Student: The target is a bacterial TfoX/Sxy family protein, or possibly one domain of it: MGDAGARYSDEVGVFADELLDTFAPLGEVTWKKMFGGAGVFVDGSMFGLIDTEAKLHLKADDSNREQFETAGGVKHGRMPYYSVPSEVLEDDDKLLSWAKTSAEIATG

The starting antibody Fv, numbered sequentially along each chain, is: VH: EVQLVESGGGLVQPGGSLRLSCATSGFDFSKQEISWVRQAPGKGLVWIGEVSLSRSKSNYTPSLKDQFTISRDNAKNTLYLQMNSLRAEDTAVYYCTRLPQAFSPNPEDLRSYWGQGTLVTVSS VL: DIQMTQSPSSLSASVGDRVTITCRASQDINEFLNWYQQKPGKAPKLLIYYGDSLASGVPSRFSGSGSGTDFTFTISSLQPEDIATYYCQQAWETPYTFGQGTKLEIK

The predicted pose of the binder on its target:
Amino acid sequence: MGDAGARYSDEVGVFADELLDTFAPLGEVTWKKMFGGAGVFVDGSMFGLIDTEAKLHLKADDSNREQFETAGGVKHGRMPYYSVPSEVLEDDDKLLSWAKTSAEIATG
Amino acid sequence: EVQLVESGGGLVQPGGSLRLSCATSGFDFSKQEISWVRQAPGKGLVWIGEVSLSRSKSNYTPSLKDQFTISRDNAKNTLYLQMNSLRAEDTAVYYCTRLPQAFSPNPEDLRSYWGQGTLVTVSS
Amino acid sequence: DIQMTQSPSSLSASVGDRVTITCRASQDINEFLNWYQQKPGKAPKLLIYYGDSLASGVPSRFSGSGSGTDFTFTISSLQPEDIATYYCQQAWETPYTFGQGTKLEIK
């Protein structure tokens, strides 16, 4: 289990805790503090990452990559994870729908 | 330019103590976890430990935690390794290193950085 | 602690050969595995992070694959400058243990 972050605030940990509530329908969702950010897991498989600036990214492959690119999502380095645009983050139904696809990719 | 420079190595008697320093520059040390790693002559790499930023808590390889203490001085951008009760098996090159920060959006954080190492020889 | 077992411990190959080194973790580490190259007298250099991601400035002949417990590092066409010892390291949980190393030599 990852520990909460910096002395002033743990933006990553606070955000991760909120995402656990939103993503609860996907299965057994947990997070782990990693490299200043967090990995987000469903049933032990990583489907999301929160970067060191507290930006959520979701796993993508050929099936959903265009969805992210069209909405302005950006790939995290060379990893198959794309940033989630603010309009999606602000709509729990959309966010859950996008995360469901990423969870299926991660567990598939 | 990111630099990590170890110092403080040398010859020490069994049972002795030694403090190594890792001077850093080119990045915000107060926001980075830096590890100590050692390598005995002709042997593999052994991770020693780090001081976690989130809890002021040290994480160590368990077999070394009673012998070694890692501390940091953010004002001096320096990491320290205090080594006590040294034995011949502690003879090694000691490195400080920053692991790749895979979850950073900054490309420079996706590199690992290593110092040149400092040799500690424990011998009668 | 997570133990990392590399195979082989040493190998010899000719320039142009495909070289494969494996690394096995004692428990599931997802994709949190790094590969390093260390030349004699030098500090290690990162080649691959997060299982398969090529570090900046690293030639494309180097690659990594795998997840869970079984990982593979490949040099697609061995070059003379690739003489080194190669290490895997798990980055899943502390202590961030290394494999014992694989010494690569050119025939």

Tutor: Every structure and verdict on binding here is a prediction of the interface, untested by experiment.

Student: What happens with heavy F103N and P105S together?

Tutor: Computed binding goes down sharply. In the starting CDR-H3, heavy F103 nestles among target M34, G37, A38, G39, M46, L49 and M79, and its backbone hydrogen-bonds to that of T52. Heavy P105 rests against target D51 and E53. This candidate has no reliable placement, so its contacts are unknown. Losing a hydrophobic anchor and a rigid proline could both hurt, but the pair cannot separate them.

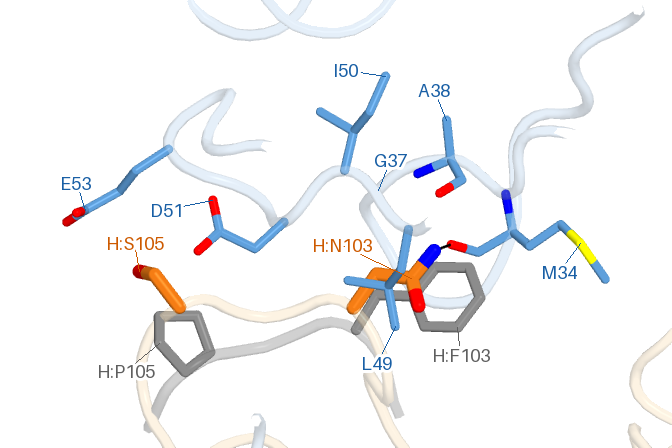
Heavy F103N and P105S near target M34, L49, D51 and E53, with old side chains gray, new ones orange and target residues blue. Only one of the repeated predictions is pictured each time, with dashes for its possible hydrogen bonds; the text follows the consensus of the predictions, so the two can differ.

Student: And heavy P105Y alone?

Tutor: It comes out behind the starting design in the prediction. The tyrosine leaves target D51 and E53 for H57 and H76, hydrogen-bonding to H57, while heavy A102 loses its backbone hydrogen bond to H76. The new contacts apparently do not repay the loss of proline's compact fit.

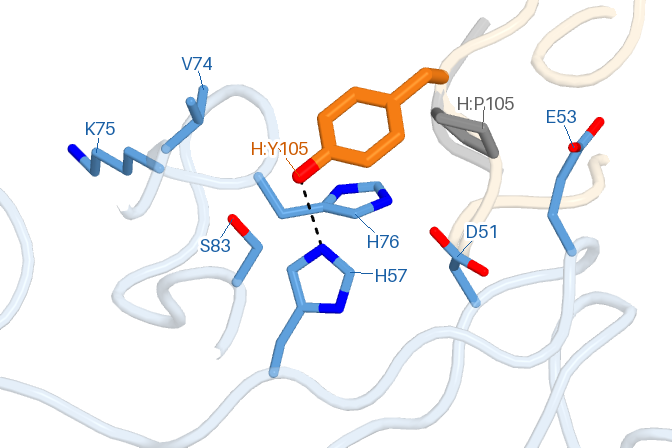
Heavy P105Y with target D51, E53, H57 and H76.

Student: How about heavy S54N with F103L?

Tutor: The pair is predicted to be deleterious. In CDR-H2, the asparagine reaches target S9, where serine had no stable contact. Leucine keeps much of the hydrophobic pocket and the T52 bond, and touches F35, but loses G39 and M46. Poorer filling is a plausible cause, though two edits are involved. The starting design remains the current lead.

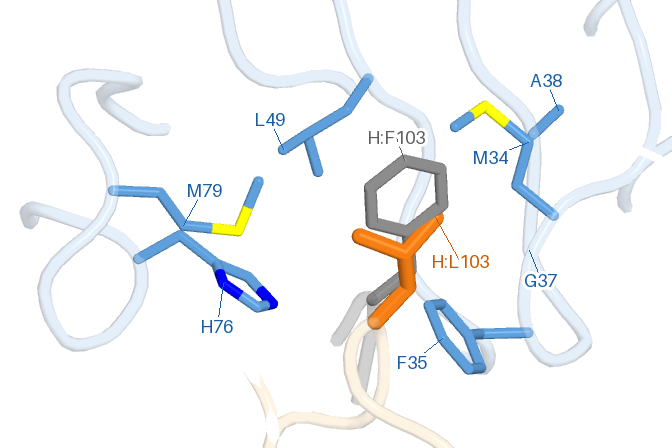
Heavy F103L with target M34, F35, L49 and M79.

Student: What do heavy L53R and R55T do?

Tutor: The modelled interface improves, and this candidate becomes the current lead. Heavy L53 had no lasting contact, whereas arginine lies against target Y8 and hydrogen-bonds to it. Its long polar side chain may help CDR-H2 engage, despite the like charge of target K33 nearby and the loss of heavy Q101's contact with F35. Position 55 makes no consistent contact before or after, but neither edit can take sole credit.

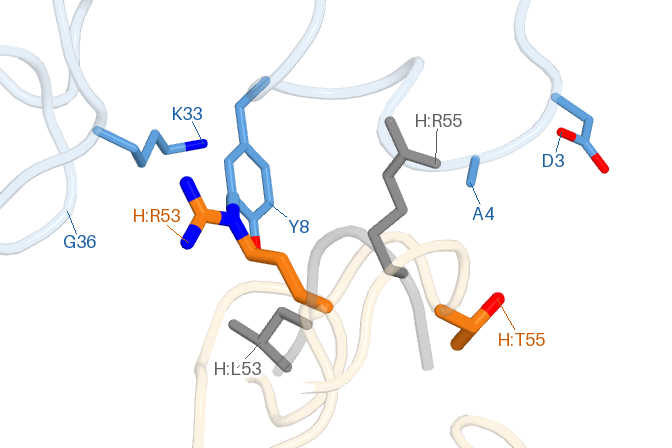
Heavy L53R and R55T with target D3, Y8 and K33.

Student: What about light F32L?

Tutor: It falls far behind the current lead in the prediction. Light F32, in CDR-L1, presses against target M34, F35 and M46, while leucine only grazes M34. The antibody shifts, losing backbone hydrogen bonds from heavy F103 to target F35 and from light W92 to target K32. A broad ring seems to brace this hydrophobic patch in a way leucine cannot.

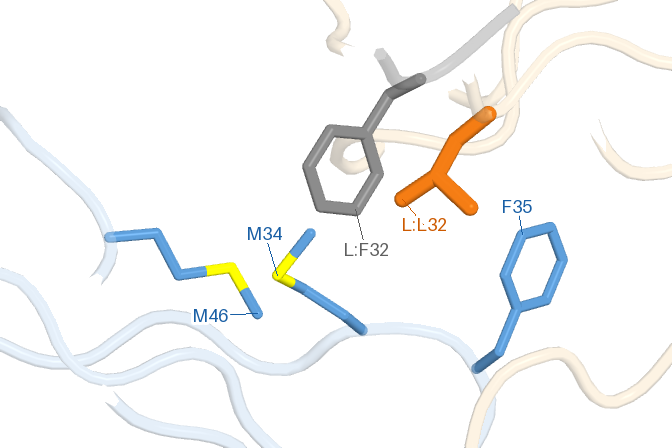
Light F32L with target M34, F35 and M46.

Student: Suppose the edit is heavy P105G.

Tutor: Computed binding drops steeply. Proline's packing on target D51 and E53 gives way to faint contact with D51 and T52. Heavy S104 gains a backbone hydrogen bond to H76 but stops resting on T52, and heavy F103 loses its backbone bond to F35. With both tyrosine and glycine faring worse, proline probably supplies loop shape as well as a snug contact.

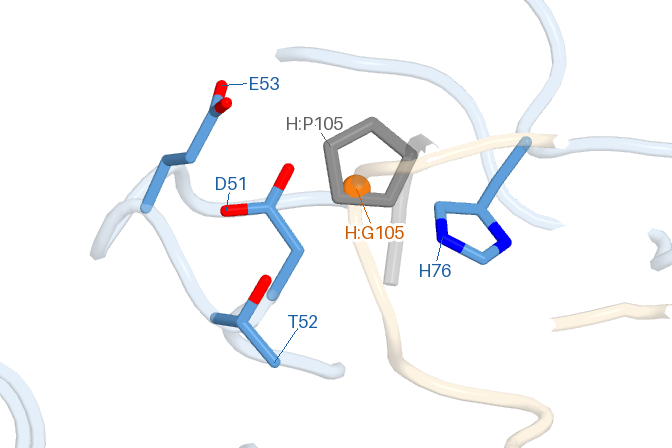
Heavy P105G with target D51, T52, E53 and H76.

Student: And next door, heavy S104L?

Tutor: The modelled interface deteriorates. Serine sits closely against target T52, but leucine merely brushes T52 and H76, and the binding position moves. Heavy Q101, A102 and P107 find new contacts, yet A102 leaves target F35, and heavy F103 loses both M79 and its backbone bond to F35. The extra bulk may unseat the loop.

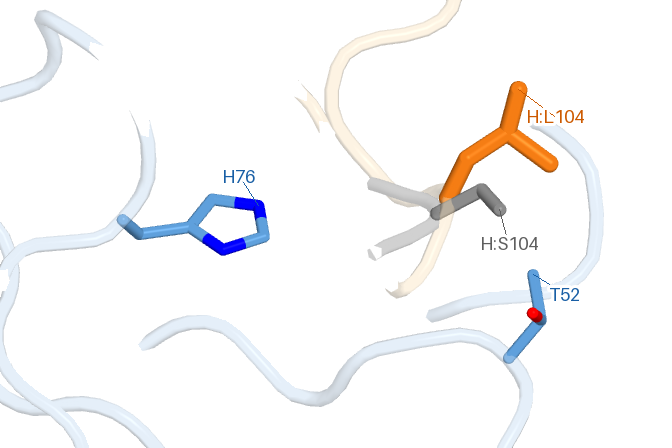
Heavy S104L with target T52 and H76.

Student: How does heavy K31I with S104N fare?

Tutor: That combination is predicted to be strongly deleterious. Heavy K31, in CDR-H1, only skims target Y8 in the current lead, while heavy S104 lies against T52. No dependable arrangement emerges for the candidate, so contacts cannot explain the result. It fits a preference for a small residue at 104, but K31I could also be responsible.

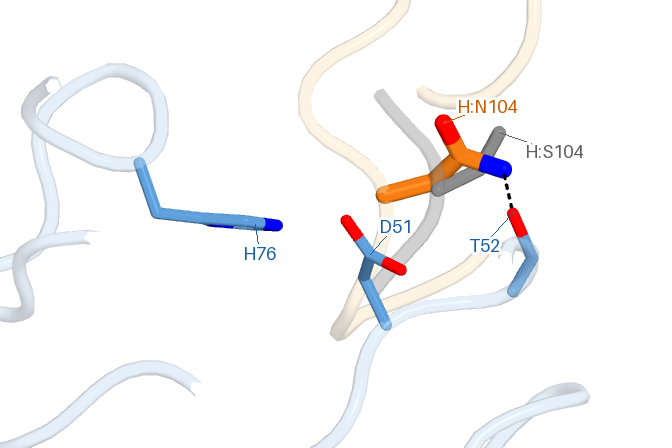
Heavy S104N with target D51, T52 and H76.

Student: What does heavy F103L do by itself?

Tutor: Computed binding goes down a long way. Leucine retains target M34, G37, A38, L49, M79 and the T52 bond, but gives up M46 and F35, including the backbone bond to F35. Light F32 picks up target M79, while light W92 loses its bond to K32. With the edit isolated, hydrophobicity alone looks insufficient: the pocket seems to need the ring's size and shape.

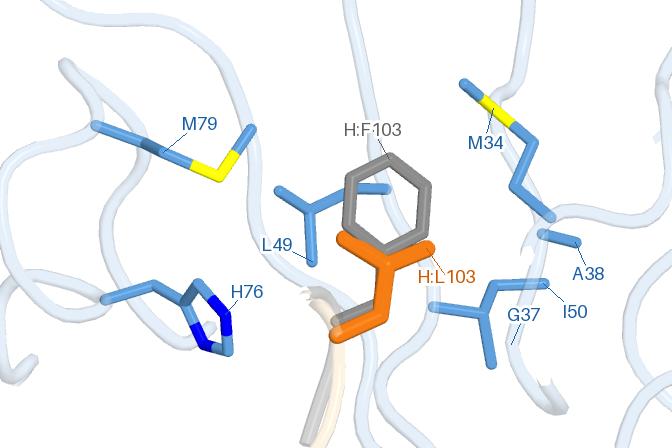
Heavy F103L with target M34, A38, L49 and M79.

Student: And heavy S54N by itself?

Tutor: It is predicted to be neutral, so the current lead stays. Serine is just within reach of target S9, whereas asparagine hydrogen-bonds to its backbone, and heavy Q101 regains target F35. An added hydrogen bond need not pay, perhaps because it replaces one to water. This also points toward F103L as the liability in their earlier pairing.

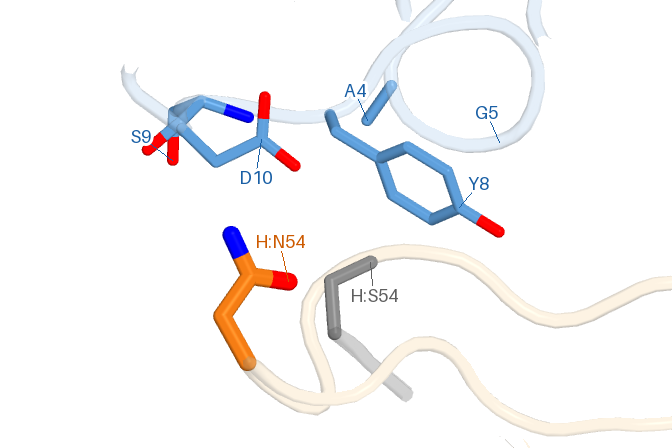
Heavy S54N with target Y8, S9 and D10.

Student: What comes of heavy Q32W with light W92E?

Tutor: The candidate comes out behind in the prediction. Heavy position 32 has no persistent target contact with either residue. Light W92, in CDR-L3, covers target K32, M34 and F41 and makes a backbone hydrogen bond to K32. Glutamate trades all that for a salt bridge with K32. That is probably a poor exchange on a largely nonpolar surface, although the heavy edit may contribute.

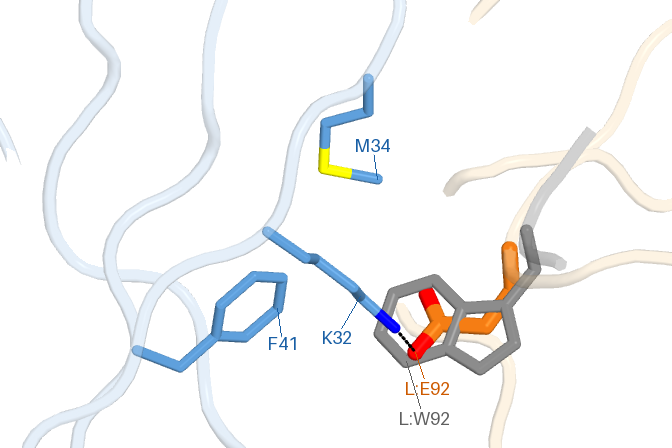
Light W92E with target K32, M34 and F41.

Student: What about heavy T55G?

Tutor: Computed binding goes up, making this the current lead, with heavy L53R retained. Threonine had no regular partner, but glycine forms a backbone-to-backbone hydrogen bond with target G2. Heavy S52 now rests on target Y8, and heavy S56 hydrogen-bonds to S9 and the backbone of R7. Glycine's conformational freedom may let CDR-H2 settle against the target's N-terminal stretch.

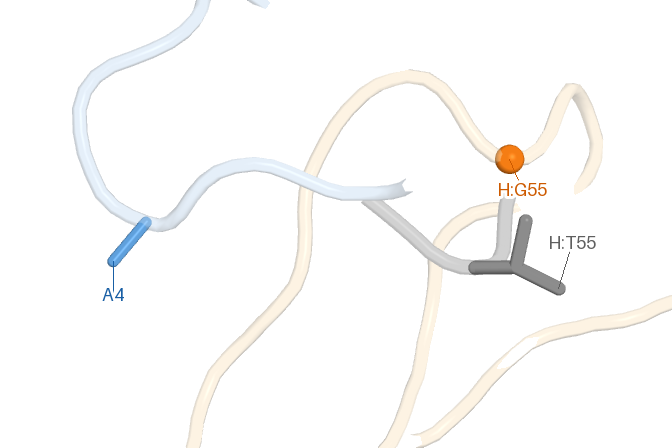
Heavy T55G with target A4.

Student: And light Y96E?

Tutor: It is predicted to be beneficial and is carried into the current lead. The CDR-L3 tyrosine has only a glancing contact with target K33, and glutamate has no stable contact at all. Elsewhere, heavy A102 gains a backbone-to-backbone hydrogen bond with target F35. Negative charge near K33 might help, but no salt bridge appears at this position, and the contacts leave the cause unclear.

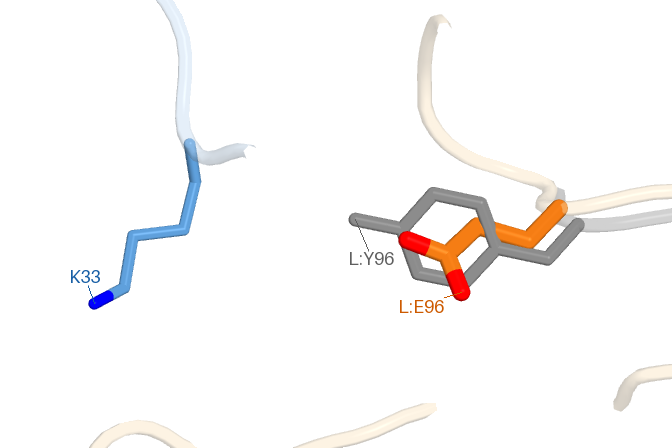
Light Y96E with target K33.

Student: How do heavy Q101S and F103I work together?

Tutor: The modelled interface deteriorates severely. Serine replaces glutamine's packing on target F35 with a hydrogen bond to its backbone. Isoleucine keeps only M34, G37 and A38 of the pocket, and swaps the backbone bonds to F35 and T52 for one to H76. The antibody shifts: heavy E33 and E50 meet target R7, while heavy S52 leaves Y8 and heavy S54 leaves S9. An underfilled pocket would fit the leucine results, though Q101S may share the blame.

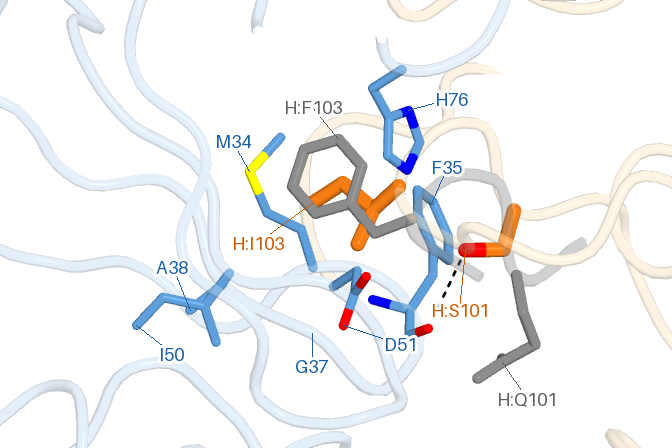
Heavy F103I and Q101S with target M34, F35, G37, A38 and H76.

Student: What does heavy F103L do in the current lead, with heavy G55 and light E96 present?

Tutor: It comes out far behind in the prediction. Leucine keeps F35 this time, but loses target M46 and exchanges the T52 bond for one to H76. Heavy A102 loses its F35 packing and H76 bond, and heavy K57 leaves target A6. A salt bridge from heavy E50 to target K33 and extra light-chain packing on M46 and M79 do not compensate. Every leucine variant misses M46, which suggests the ring's reach matters.

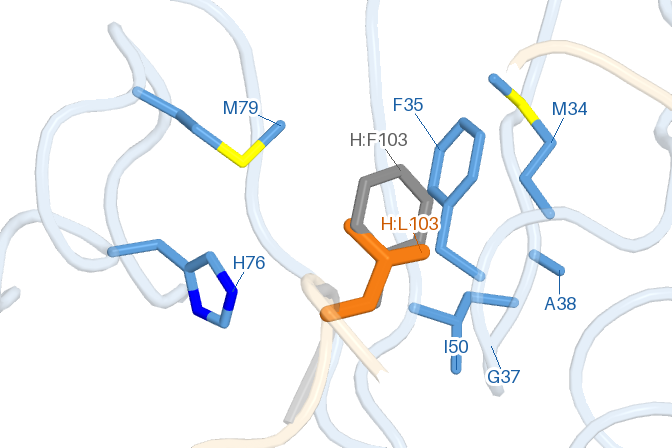
Heavy F103L with target M34, F35, H76 and M79.

Student: Which design is best overall?

Tutor: The one with heavy L53R, heavy R55G, reached by way of threonine, and light Y96E. Its interface is confidently modelled, and its predicted binding is far better than at the start: VH: EVQLVESGGGLVQPGGSLRLSCATSGFDFSKQEISWVRQAPGKGLVWIGEVSRSGSKSNYTPSLKDQFTISRDNAKNTLYLQMNSLRAEDTAVYYCTRLPQAFSPNPEDLRSYWGQGTLVTVSS VL: DIQMTQSPSSLSASVGDRVTITCRASQDINEFLNWYQQKPGKAPKLLIYYGDSLASGVPSRFSGSGSGTDFTFTISSLQPEDIATYYCQQAWETPETFGQGTKLEIK

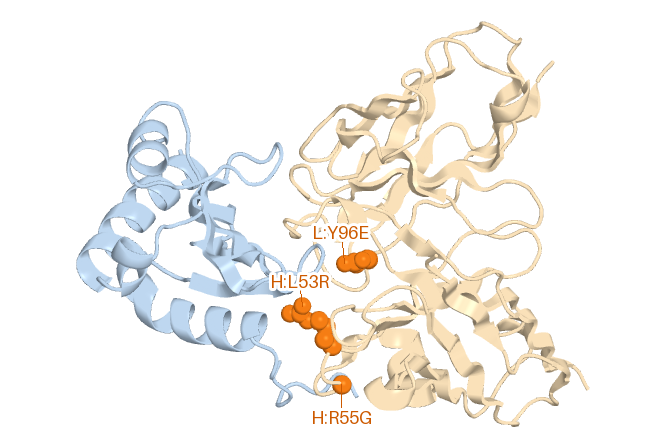
The whole final complex, with the target pale blue, the binder pale orange and side chains that differ from the start as orange spheres.

Student: So what does this target want from a binder?

Tutor: The predictions favor an aromatic core around target M34 and F35. Heavy F103 fills the pocket extending to M46, L49 and M79, with backbone bonds to F35 and T52. Light F32 braces that patch, and light W92 covers K32, M34 and F41, though its edit is only tested in a pair. Beside the anchor, they favor small heavy S104 and rigid P105.

Around the core, they favor a polar CDR-H2 along target A6 to D10, with glycine at heavy 55 and an arginine at 53 that ends up in a salt bridge with D10. Heavy 54 accepts serine or asparagine, and glutamate is preferred to tyrosine at light 96. The target's lysines and R78 meet acidic partners in the best design.

They disfavor replacing the core rings with aliphatic or polar side chains, adding bulk at heavy 104, and exchanging the proline at 105, even when a new hydrogen bond or salt bridge appears in return.